The target is a surface antigen domain-containing protein from Paracoccaceae: MFKKLFVTALIIVSVSACNLKTYTRDEAPQLFAALDSQPNGYRGEIGNDALFEIIGTKASKTLLCRSVRIATHDSSSSRQYCKIKGGEWK

The starting binder is an antibody Fv: VH: EVQLQESGPGLAKPSQTLSLTCSVTGSSVTSDHWNWIRKFPGNKLEYMGYIEPYGLVAYNPSLKSQISITRDTSKNHYYLQLNSVTTEDTATYYCARQIMSTTPYDVWGTGTTVTVSS VL: DIVLTQSPASLPVSLGQRATISCRASKSVSSRGKTYLHWYQQKPGQPPKPLIYLVSKLASGVPARFSGSGSGTDFTLNIHPVEEEDAATYYCQHISGLRRTFGGGTKLEIK

Computed backbone of the complex, before any changes:
């Protein structure tokens, strides 16, 4: 029953408290270096805390956007980072 | 009931690539954190790496240049490759499950012993 | 990496006595207000199995004669009273983000 309670508690916490972590370049230099230069499918680590994969790229006349899957110890989610030409990833 | 079973060659020669398979029943390789752990002669345990539900992998930094963990979701298997083995890679290799990456290893295979010798 | 040093390496103990196993970490083992320090029991011919998780919580099916305690860098597994089936090797483990290591193990032997 501890397994069931443990799993149940994690699921409840994950559903009710889950927000996407938004990283800055200072927090995740490895991620942002990869967004600048690496292809879709590139995998890496953010510090000692999370895993990432670049999963998609979409460009328009004004924006370049890259989608990233990020897995932490208690969640896995997707986040999109976009920039204008010459701008910063946001 | 979740069950894990390792399979591998039993014997390998130095410089070869070691390839092991973990067969998973009772759960999907896409639902939990699927680990490789080995036990050396002297009874020391070493975490090697895991594959998480979306297919991302984490590796022990000491093995990063040699190790690859992959999965086949249609067979419900996950795999270990260890390149350029030496006699120091002689160990019993276990696959093991974590529900989350911070929980205990609650399900283990029976282990497969690999001896690396010339 | 955080090194876990277990002592003693071998622990002979008489039935009914208390066994105390130490796990000392080279750095503090806390992450986001939680201490991911787990203990495993491995009997000959079997894989390890969970014994204690989060320092002090008993894993499923583990009898109350097992207990865990500690904080920071110093952690302890206690078995009281020791029974015949407790002859095994015991391992501590930490998890700190993507990093995790095991202690070197303590072999409990019944005198």
């Amino acid at each position: 029953m501890f397994k069931k309670l443990f799993v149940t508690a994690l699921i409840i916490v994950s559903v009710s408290a889950c927000n996407l972590k938004t990283y800055t370049r200072d927090e995740a230099p490895q991620l942002f270096a990869a967004l600048d230069s690496q292809p879709n499918g590139y995998r890496g680590e953010i510090g000692n805390d999370a895993l990432f994969e670049i999963i998609g790229t979409k460009a328009s006349k004004t924006l370049l956007c890259r989608s990233v899957r990020i897995a932490t110890h208690d969640s896995s989610s997707s986040r999109q980072y976009c920039k204008i030409k010459g701008g910063e990833w946001k | 009931e979740v069950q894990l079973q390792e399979s591998g060659p039993g014997l390998a020669k130095p410089s070869q690539t070691l390839s092991l398979t973990c067969s998973v029943t009772g759960s999907s390789v896409t639902s939990d954190h699927w680990n490789w752990i080995r036990k050396f002669p002297g009874n020391k345990l070493e975490y090697m790496g895991y594959i998480e539900p979306y297919g991302l992998v984490a590796y022990n930094p000491s093995l990063k240049s040699q190790i690859s963990i992959t999965r086949d979701t249609s067979k419900n298997h996950y795999y270990l490759q260890l390149n350029s083995v030496t006699t120091e890679d002689t160990a019993t290799y276990y696959c093991a499950r974590q529900i989350m990456s911070t929980t205990p290893y609650d399900v283990w295979g029976t282990g497969t012993t690999v001896t690396v010798s010339s | 990496d955080i090194v876990l040093t277990q002592s003693p390496a071998s622990l002979p103990v008489s039935l009914g006595q208390r066994a105390t196993i130490s796990c000392r970490a080279s750095k503090s083992v806390s992450s986001r207000g939680k201490t991911y320090l787990h203990w495993y029991q491995q009997k000959p011919g079997q894989p390890p199995k969970p014994l204690i998780y989060l320092v002090s919580k008993l894993a499923s099916g583990v009898p109350a004669r097992f207990s865990g305690s500690g904080s920071g860098t110093d952690f302890t597994l206690n078995i009281h009273p020791v029974e015949e089936e407790d002859a095994a090797t015991y391992y501590c483990q930490h998890i700190s983000g993507l990093r995790r290591t095991f202690g070197g193990g303590t072999k409990l032997e019944i005198k």

The site consists of target strands bearing R43, E45, D49 to E53, R69, A71 and S76, together with loops at G47–N48 and T72–S75. Heavy-chain L56, in CDR-H2, lies against target L51, F52, E53 and A71, while CDR-H3 meets target H73 and D74. Light-chain L98 and R99, in CDR-L3, cover the region around target E45 and N48.

Residues are numbered sequentially along each chain, not by an antibody scheme. Each mutant is compared with the reference, the best design up to that point. All structures and binding effects are computed rather than measured.

## Heavy-chain S101D with light-chain Y36F

With heavy-chain S101D and light-chain Y36F, the modelled interface deteriorates. In the reference, heavy-chain S101 in CDR-H3 grazes target H73, and light-chain Y36 in CDR-L1 has no consistent partner. The mutant cannot be placed reliably on the target. A new carboxylate near target D74 could be repelled, but the effects of the two substitutions cannot be separated, and neither is kept.

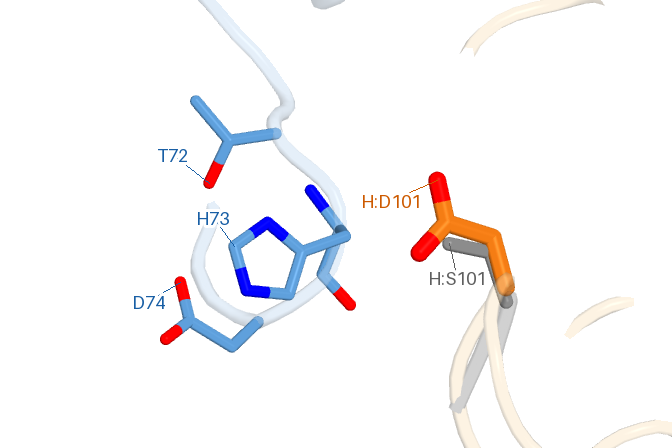
Heavy-chain S101D, overlaid on the reference pose near target T72, H73 and D74, with the old side chain gray, the new one orange and the target's residues blue. In every panel, a dashed line is a polar contact in that particular model; the text counts only contacts that most of the models share.

## Heavy-chain G55N

Heavy-chain G55N gives a predicted loss. The CDR-H2 glycine makes a backbone hydrogen bond to target R43, whereas the mutant has no dependable pose from which to read contacts. The cause is therefore unclear, and the starting design remains the reference.

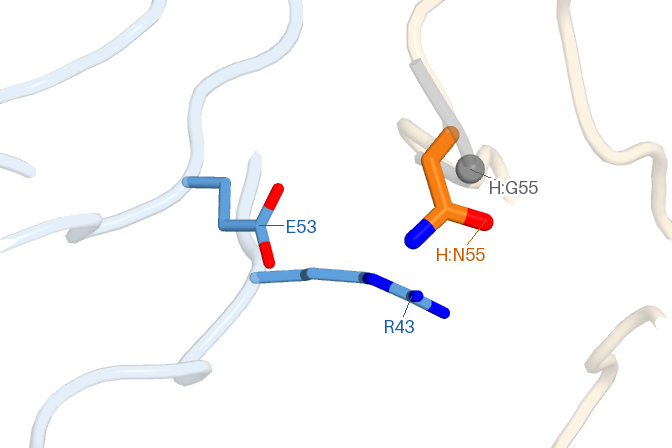
Heavy-chain G55N beside target R43 and E53.

## Heavy-chain G55N with M100R

When heavy-chain G55N is combined with heavy-chain M100R, the modelled interface improves. The asparagine retains the backbone hydrogen bond to target R43, and the CDR-H3 arginine rests against target D74 as the methionine does in the reference. Heavy-chain V57 gains contact with target R43, while heavy-chain E52 leaves target A71.

Since G55N alone is unfavorable, M100R makes the difference in this background. A polar side chain may suit the acidic target D74 better than methionine, although no salt bridge appears. Both substitutions pass into the new reference.

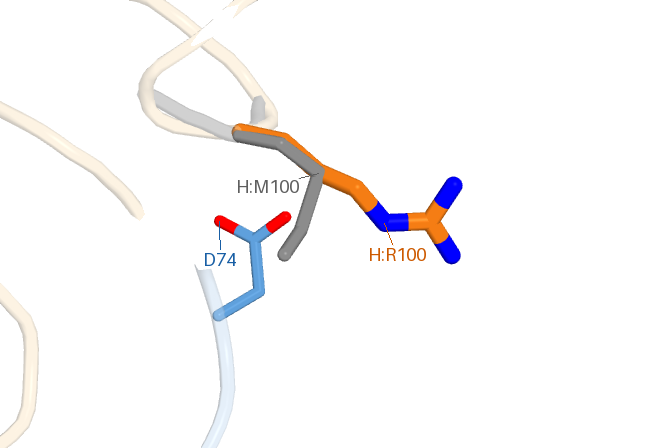
Heavy-chain M100R near target D74, with the earlier binder overlaid on the new pose.

## Heavy-chain N55T with L56Y

The heavy-chain pair N55T and L56Y makes the modelled interaction far weaker. In the reference, the asparagine backbone bonds to target R43, and the leucine lies across target L51, F52, E53 and A71. No reliable pose emerges for the mutant. Tyrosine may be too bulky for this strand surface, or the branched threonine may distort CDR-H2. Both are discarded.

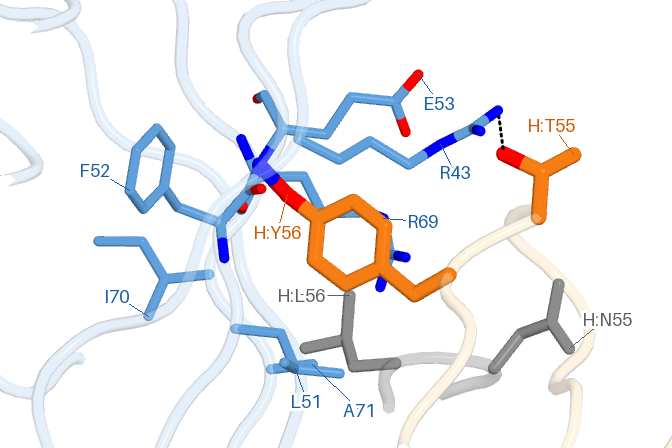
Heavy-chain N55T and L56Y with target R43, L51 to E53 and R69 to A71.

## Heavy-chain H33N

Heavy-chain H33N leaves the modelled interface about level with the reference. The CDR-H1 histidine only brushes target D74, whereas asparagine forms a hydrogen bond to it. A new hydrogen bond can bring little net benefit because both partners give up bonds to water, which may be the case here. Histidine stays.

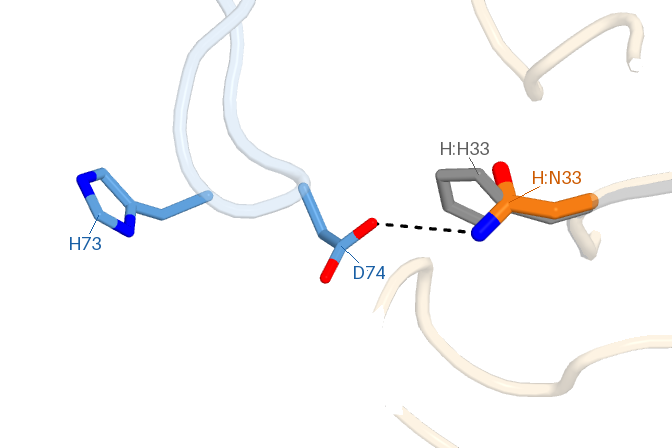
Heavy-chain H33N beside target H73 and D74.

## Light-chain S96H

No appreciable change is predicted for light-chain S96H. Serine and histidine both make a backbone hydrogen bond from CDR-L3 to target N48, which may explain why the larger side chain is tolerated. Light-chain R99 loses its own hydrogen bond to target N48 without evident net cost. The reference is unchanged.

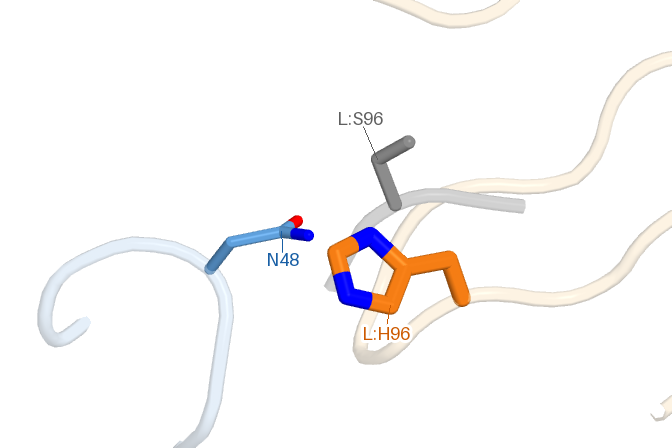
Light-chain S96H next to target N48.

## Heavy-chain Y59R with R100N

Heavy-chain Y59R and R100N together leave the modelled interaction about as strong as before. The CDR-H2 tyrosine skims target R43 and E45, and its replacement skims only E45. In CDR-H3, the arginine's packing against target D74 gives way to light asparagine contact with H73 and D74.

Elsewhere, heavy-chain S101 gains a hydrogen bond to the target H73 backbone, and light-chain L98 reaches target A50. Heavy-chain L56 exchanges target A71 for R43, which heavy-chain V57 releases. These shifts may offset one another, and a positive charge at heavy-chain position 100 seems dispensable in this combination. Neither substitution is adopted.

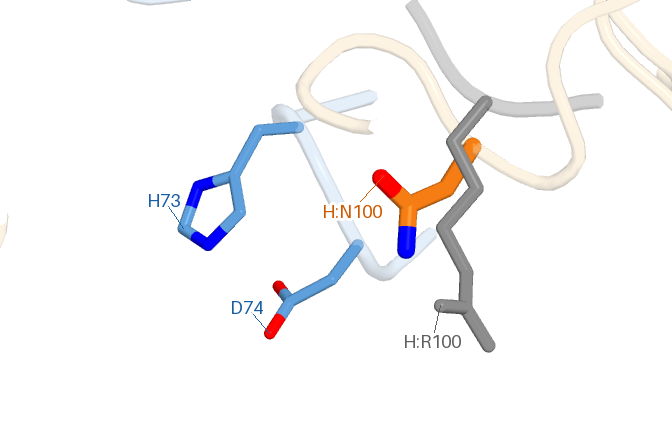
Heavy-chain R100N beside target H73 and D74.

## Light-chain R32K with S96A

Light-chain R32K with S96A is predicted to be roughly neutral. In the current reference, the CDR-L1 arginine forms a salt bridge with target D49, but lysine finds no lasting partner. The serine's backbone hydrogen bond to target N48 fades to a faint contact with alanine. Both interactions thus appear to contribute little, and the reference stands.

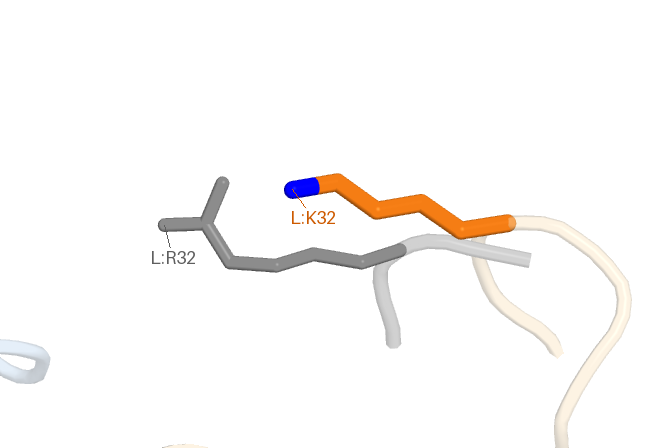
Light-chain R32K, with the earlier binder overlaid on the new pose and no target residue near enough to draw.

## Light-chain L98G

A large predicted loss follows from light-chain L98G. The leucine sits against target E45, N48, D49 and L51, and its backbone hydrogen-bonds to that of N48. The glycine mutant cannot be positioned with confidence. Removing the side chain probably sacrifices nonpolar packing and may also loosen CDR-L3, so the substitution is dropped.

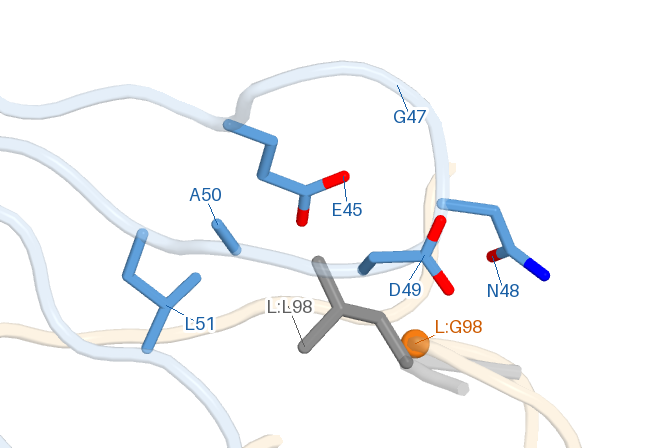
Light-chain L98G, overlaid on the reference pose, with target E45 and G47 to L51.

## Light-chain L98I

With light-chain L98I, the modelled interaction gets stronger. Isoleucine preserves the backbone hydrogen bond and the packing against target E45, N48 and L51, but touches A50 in place of D49. Its neighbor, light-chain R99, gains a hydrogen bond to the target G47 backbone and packing against N48.

Taken with the glycine mutant, this suggests that the position needs aliphatic bulk, and that branching closer to the backbone fits the local surface better. This mutant becomes the reference.

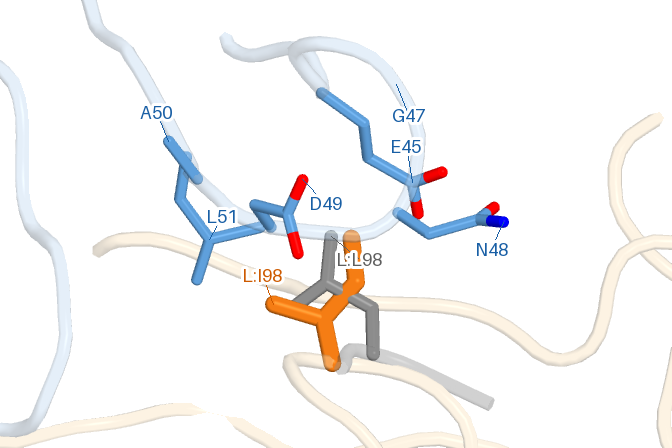
Light-chain L98I with target E45 and G47 to L51.

## Light-chain R99T

The modelled interface deteriorates with light-chain R99T. Arginine forms a salt bridge with target E45, hydrogen-bonds to N48 and the G47 backbone, and lies along N48. The short, neutral threonine scarcely reaches target N48.

The heavy chain adjusts as well. Heavy-chain K64 takes up a salt bridge with target E45, and heavy-chain S101 bonds to the target H73 backbone. Heavy-chain L56 leaves target E53 and A71, replacing heavy-chain V57 against target R43. These gains apparently fail to cover the losses in this background, and arginine is retained.

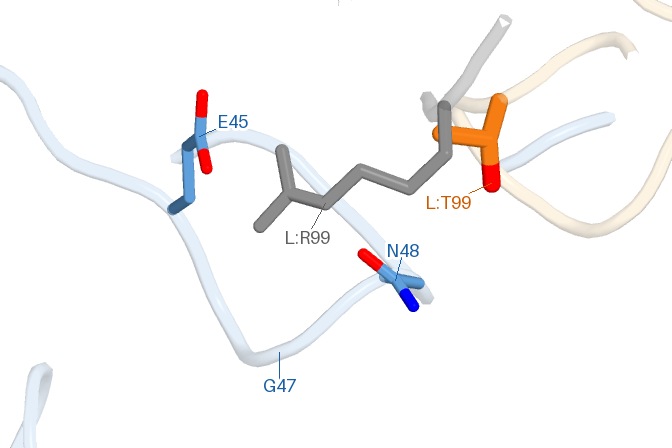
Light-chain R99T near target E45, G47 and N48.

## Heavy-chain P104D

Heavy-chain P104D brings a predicted gain. Neither proline nor aspartate makes a consistent target contact from this CDR-H3 position, so the effect seems indirect. Heavy-chain H33 now rests on target H73 and hydrogen-bonds to its backbone, and heavy-chain E52 replaces heavy-chain L56 against target A71. Heavy-chain V57 loses contact with target R43, and heavy-chain Y59 loses a backbone hydrogen bond to target E45.

Removing the proline ring may let CDR-H3 and its neighbors settle better around target H73. The substitution joins the reference.

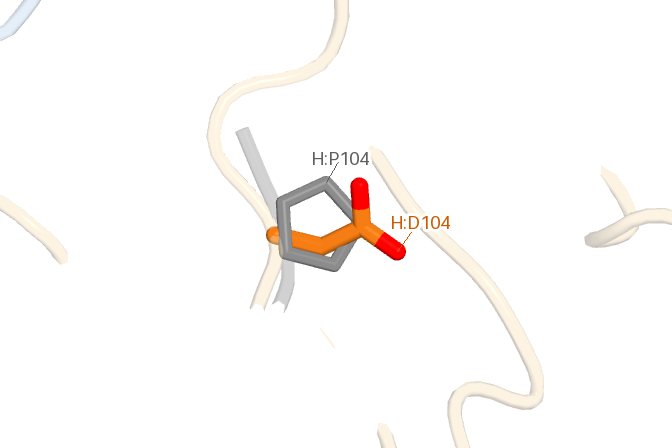
Heavy-chain P104D, with the earlier binder overlaid on the new pose and no target residue within drawing range.

## Heavy-chain V29I with light-chain R99T

Pairing heavy-chain V29I with light-chain R99T leaves the modelled interaction essentially unchanged. Neither valine nor isoleucine engages the target consistently from CDR-H1. Threonine again gives up the salt bridge to target E45 and the hydrogen bond to N48, keeping only a glancing contact with N48.

These contacts do not explain why R99T is now tolerated. Either V29I or the inherited heavy-chain P104D could be compensating. The mutant is not carried forward.

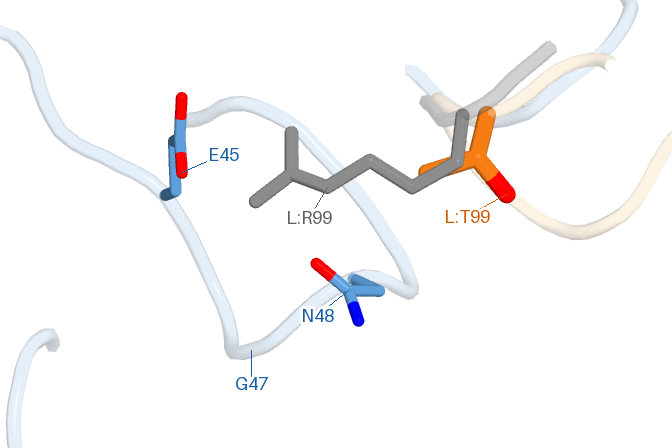
Light-chain R99T alongside target E45, G47 and N48.

## Heavy-chain Y54V with light-chain R32Y

Heavy-chain Y54V and light-chain R32Y make the modelled interaction weaker. The CDR-H2 tyrosine spans target R69 and S76, whereas valine reaches only R69. Light-chain R32 has no stable partner in this reference, and its replacement lies against target H73. Heavy-chain L56 gains contact with target F52, but heavy-chain Q98 loses a hydrogen bond to the target H73 backbone.

Aromatic rings pack well along arginine, so losing the ring beside target R69 is a plausible cause, though disturbance around H73 is also possible. Neither substitution is kept.

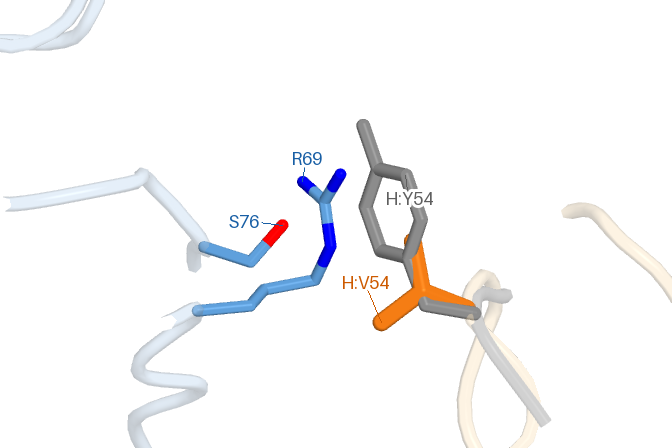
Heavy-chain Y54V beside target R69 and S76.

## Light-chain Y36F

On its own, light-chain Y36F produces neither a clear predicted gain nor a loss. In this reference the tyrosine both contacts target H73 and hydrogen-bonds to it. Phenylalanine keeps only the packing, and the bond from heavy-chain Q98 to the target H73 backbone also disappears. The hydroxyl appears dispensable, but the reference stays as it is.

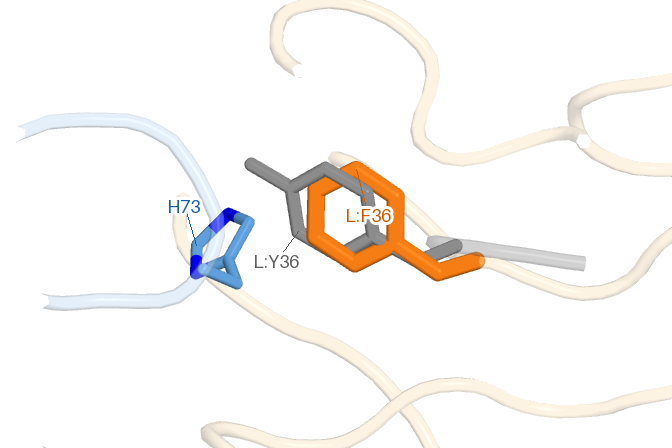
Light-chain Y36F next to target H73.

## Heavy-chain T103W with light-chain Y36R

Heavy-chain T103W with light-chain Y36R results in a predicted loss. Tryptophan packs against target H73 and D74, which the CDR-H3 threonine only grazes, and arginine reproduces the tyrosine's hydrogen bond and packing with H73. However, heavy-chain H33 and Q98 lose their hydrogen bonds to the target H73 backbone, and heavy-chain E52 leaves target A71. The new side chains may crowd this target loop away from its partners, though neither can be blamed alone. Both are discarded.

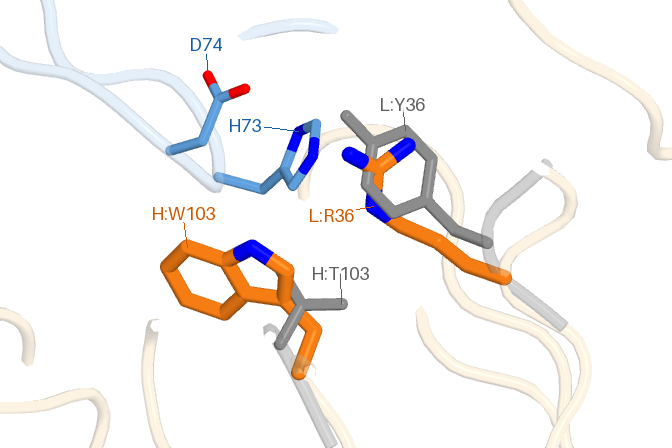
Heavy-chain T103W and light-chain Y36R with target H73 and D74.

## The resulting design and the target's preferences

The best design carries heavy-chain G55N, M100R and P104D and light-chain L98I. Its interface is confidently modelled and represents a large predicted gain over the start.

Its sequence is: VH: EVQLQESGPGLAKPSQTLSLTCSVTGSSVTSDHWNWIRKFPGNKLEYMGYIEPYNLVAYNPSLKSQISITRDTSKNHYYLQLNSVTTEDTATYYCARQIRSTTDYDVWGTGTTVTVSS VL: DIVLTQSPASLPVSLGQRATISCRASKSVSSRGKTYLHWYQQKPGQPPKPLIYLVSKLASGVPARFSGSGSGTDFTLNIHPVEEEDAATYYCQHISGIRRTFGGGTKLEIK

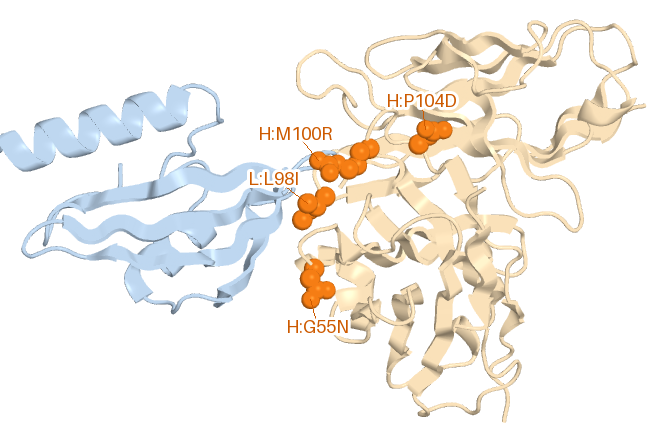
The whole final complex, with the target pale blue, the binder pale orange and the side chains that differ from the start as orange spheres.

Along the target strands, the predictions favor medium-sized aliphatic side chains around target L51. At light-chain position 98, isoleucine does better than leucine and glycine does far worse. Heavy-chain L56 and the aromatic heavy-chain Y54, beside target R69 and S76, also seem worth preserving, although that evidence comes from double mutants. Backbone hydrogen bonds from heavy-chain N55 to target R43 and from light-chain I98 to target N48 flank this packing. The long, basic light-chain R99 suits target E45 and N48, but its importance depends on the background.

At target H73 and D74, the predictions favor a polar residue at heavy-chain position 100 and aspartate over proline at heavy-chain position 104, away from direct contact. Heavy-chain H33 and Q98 and the ring of light-chain Y36 surround this loop, although some of the hydrogen bonds there can be lost at little predicted cost. The paired substitutions advise caution with an acid at heavy-chain position 101 and with large aromatics at heavy-chain positions 56 and 103.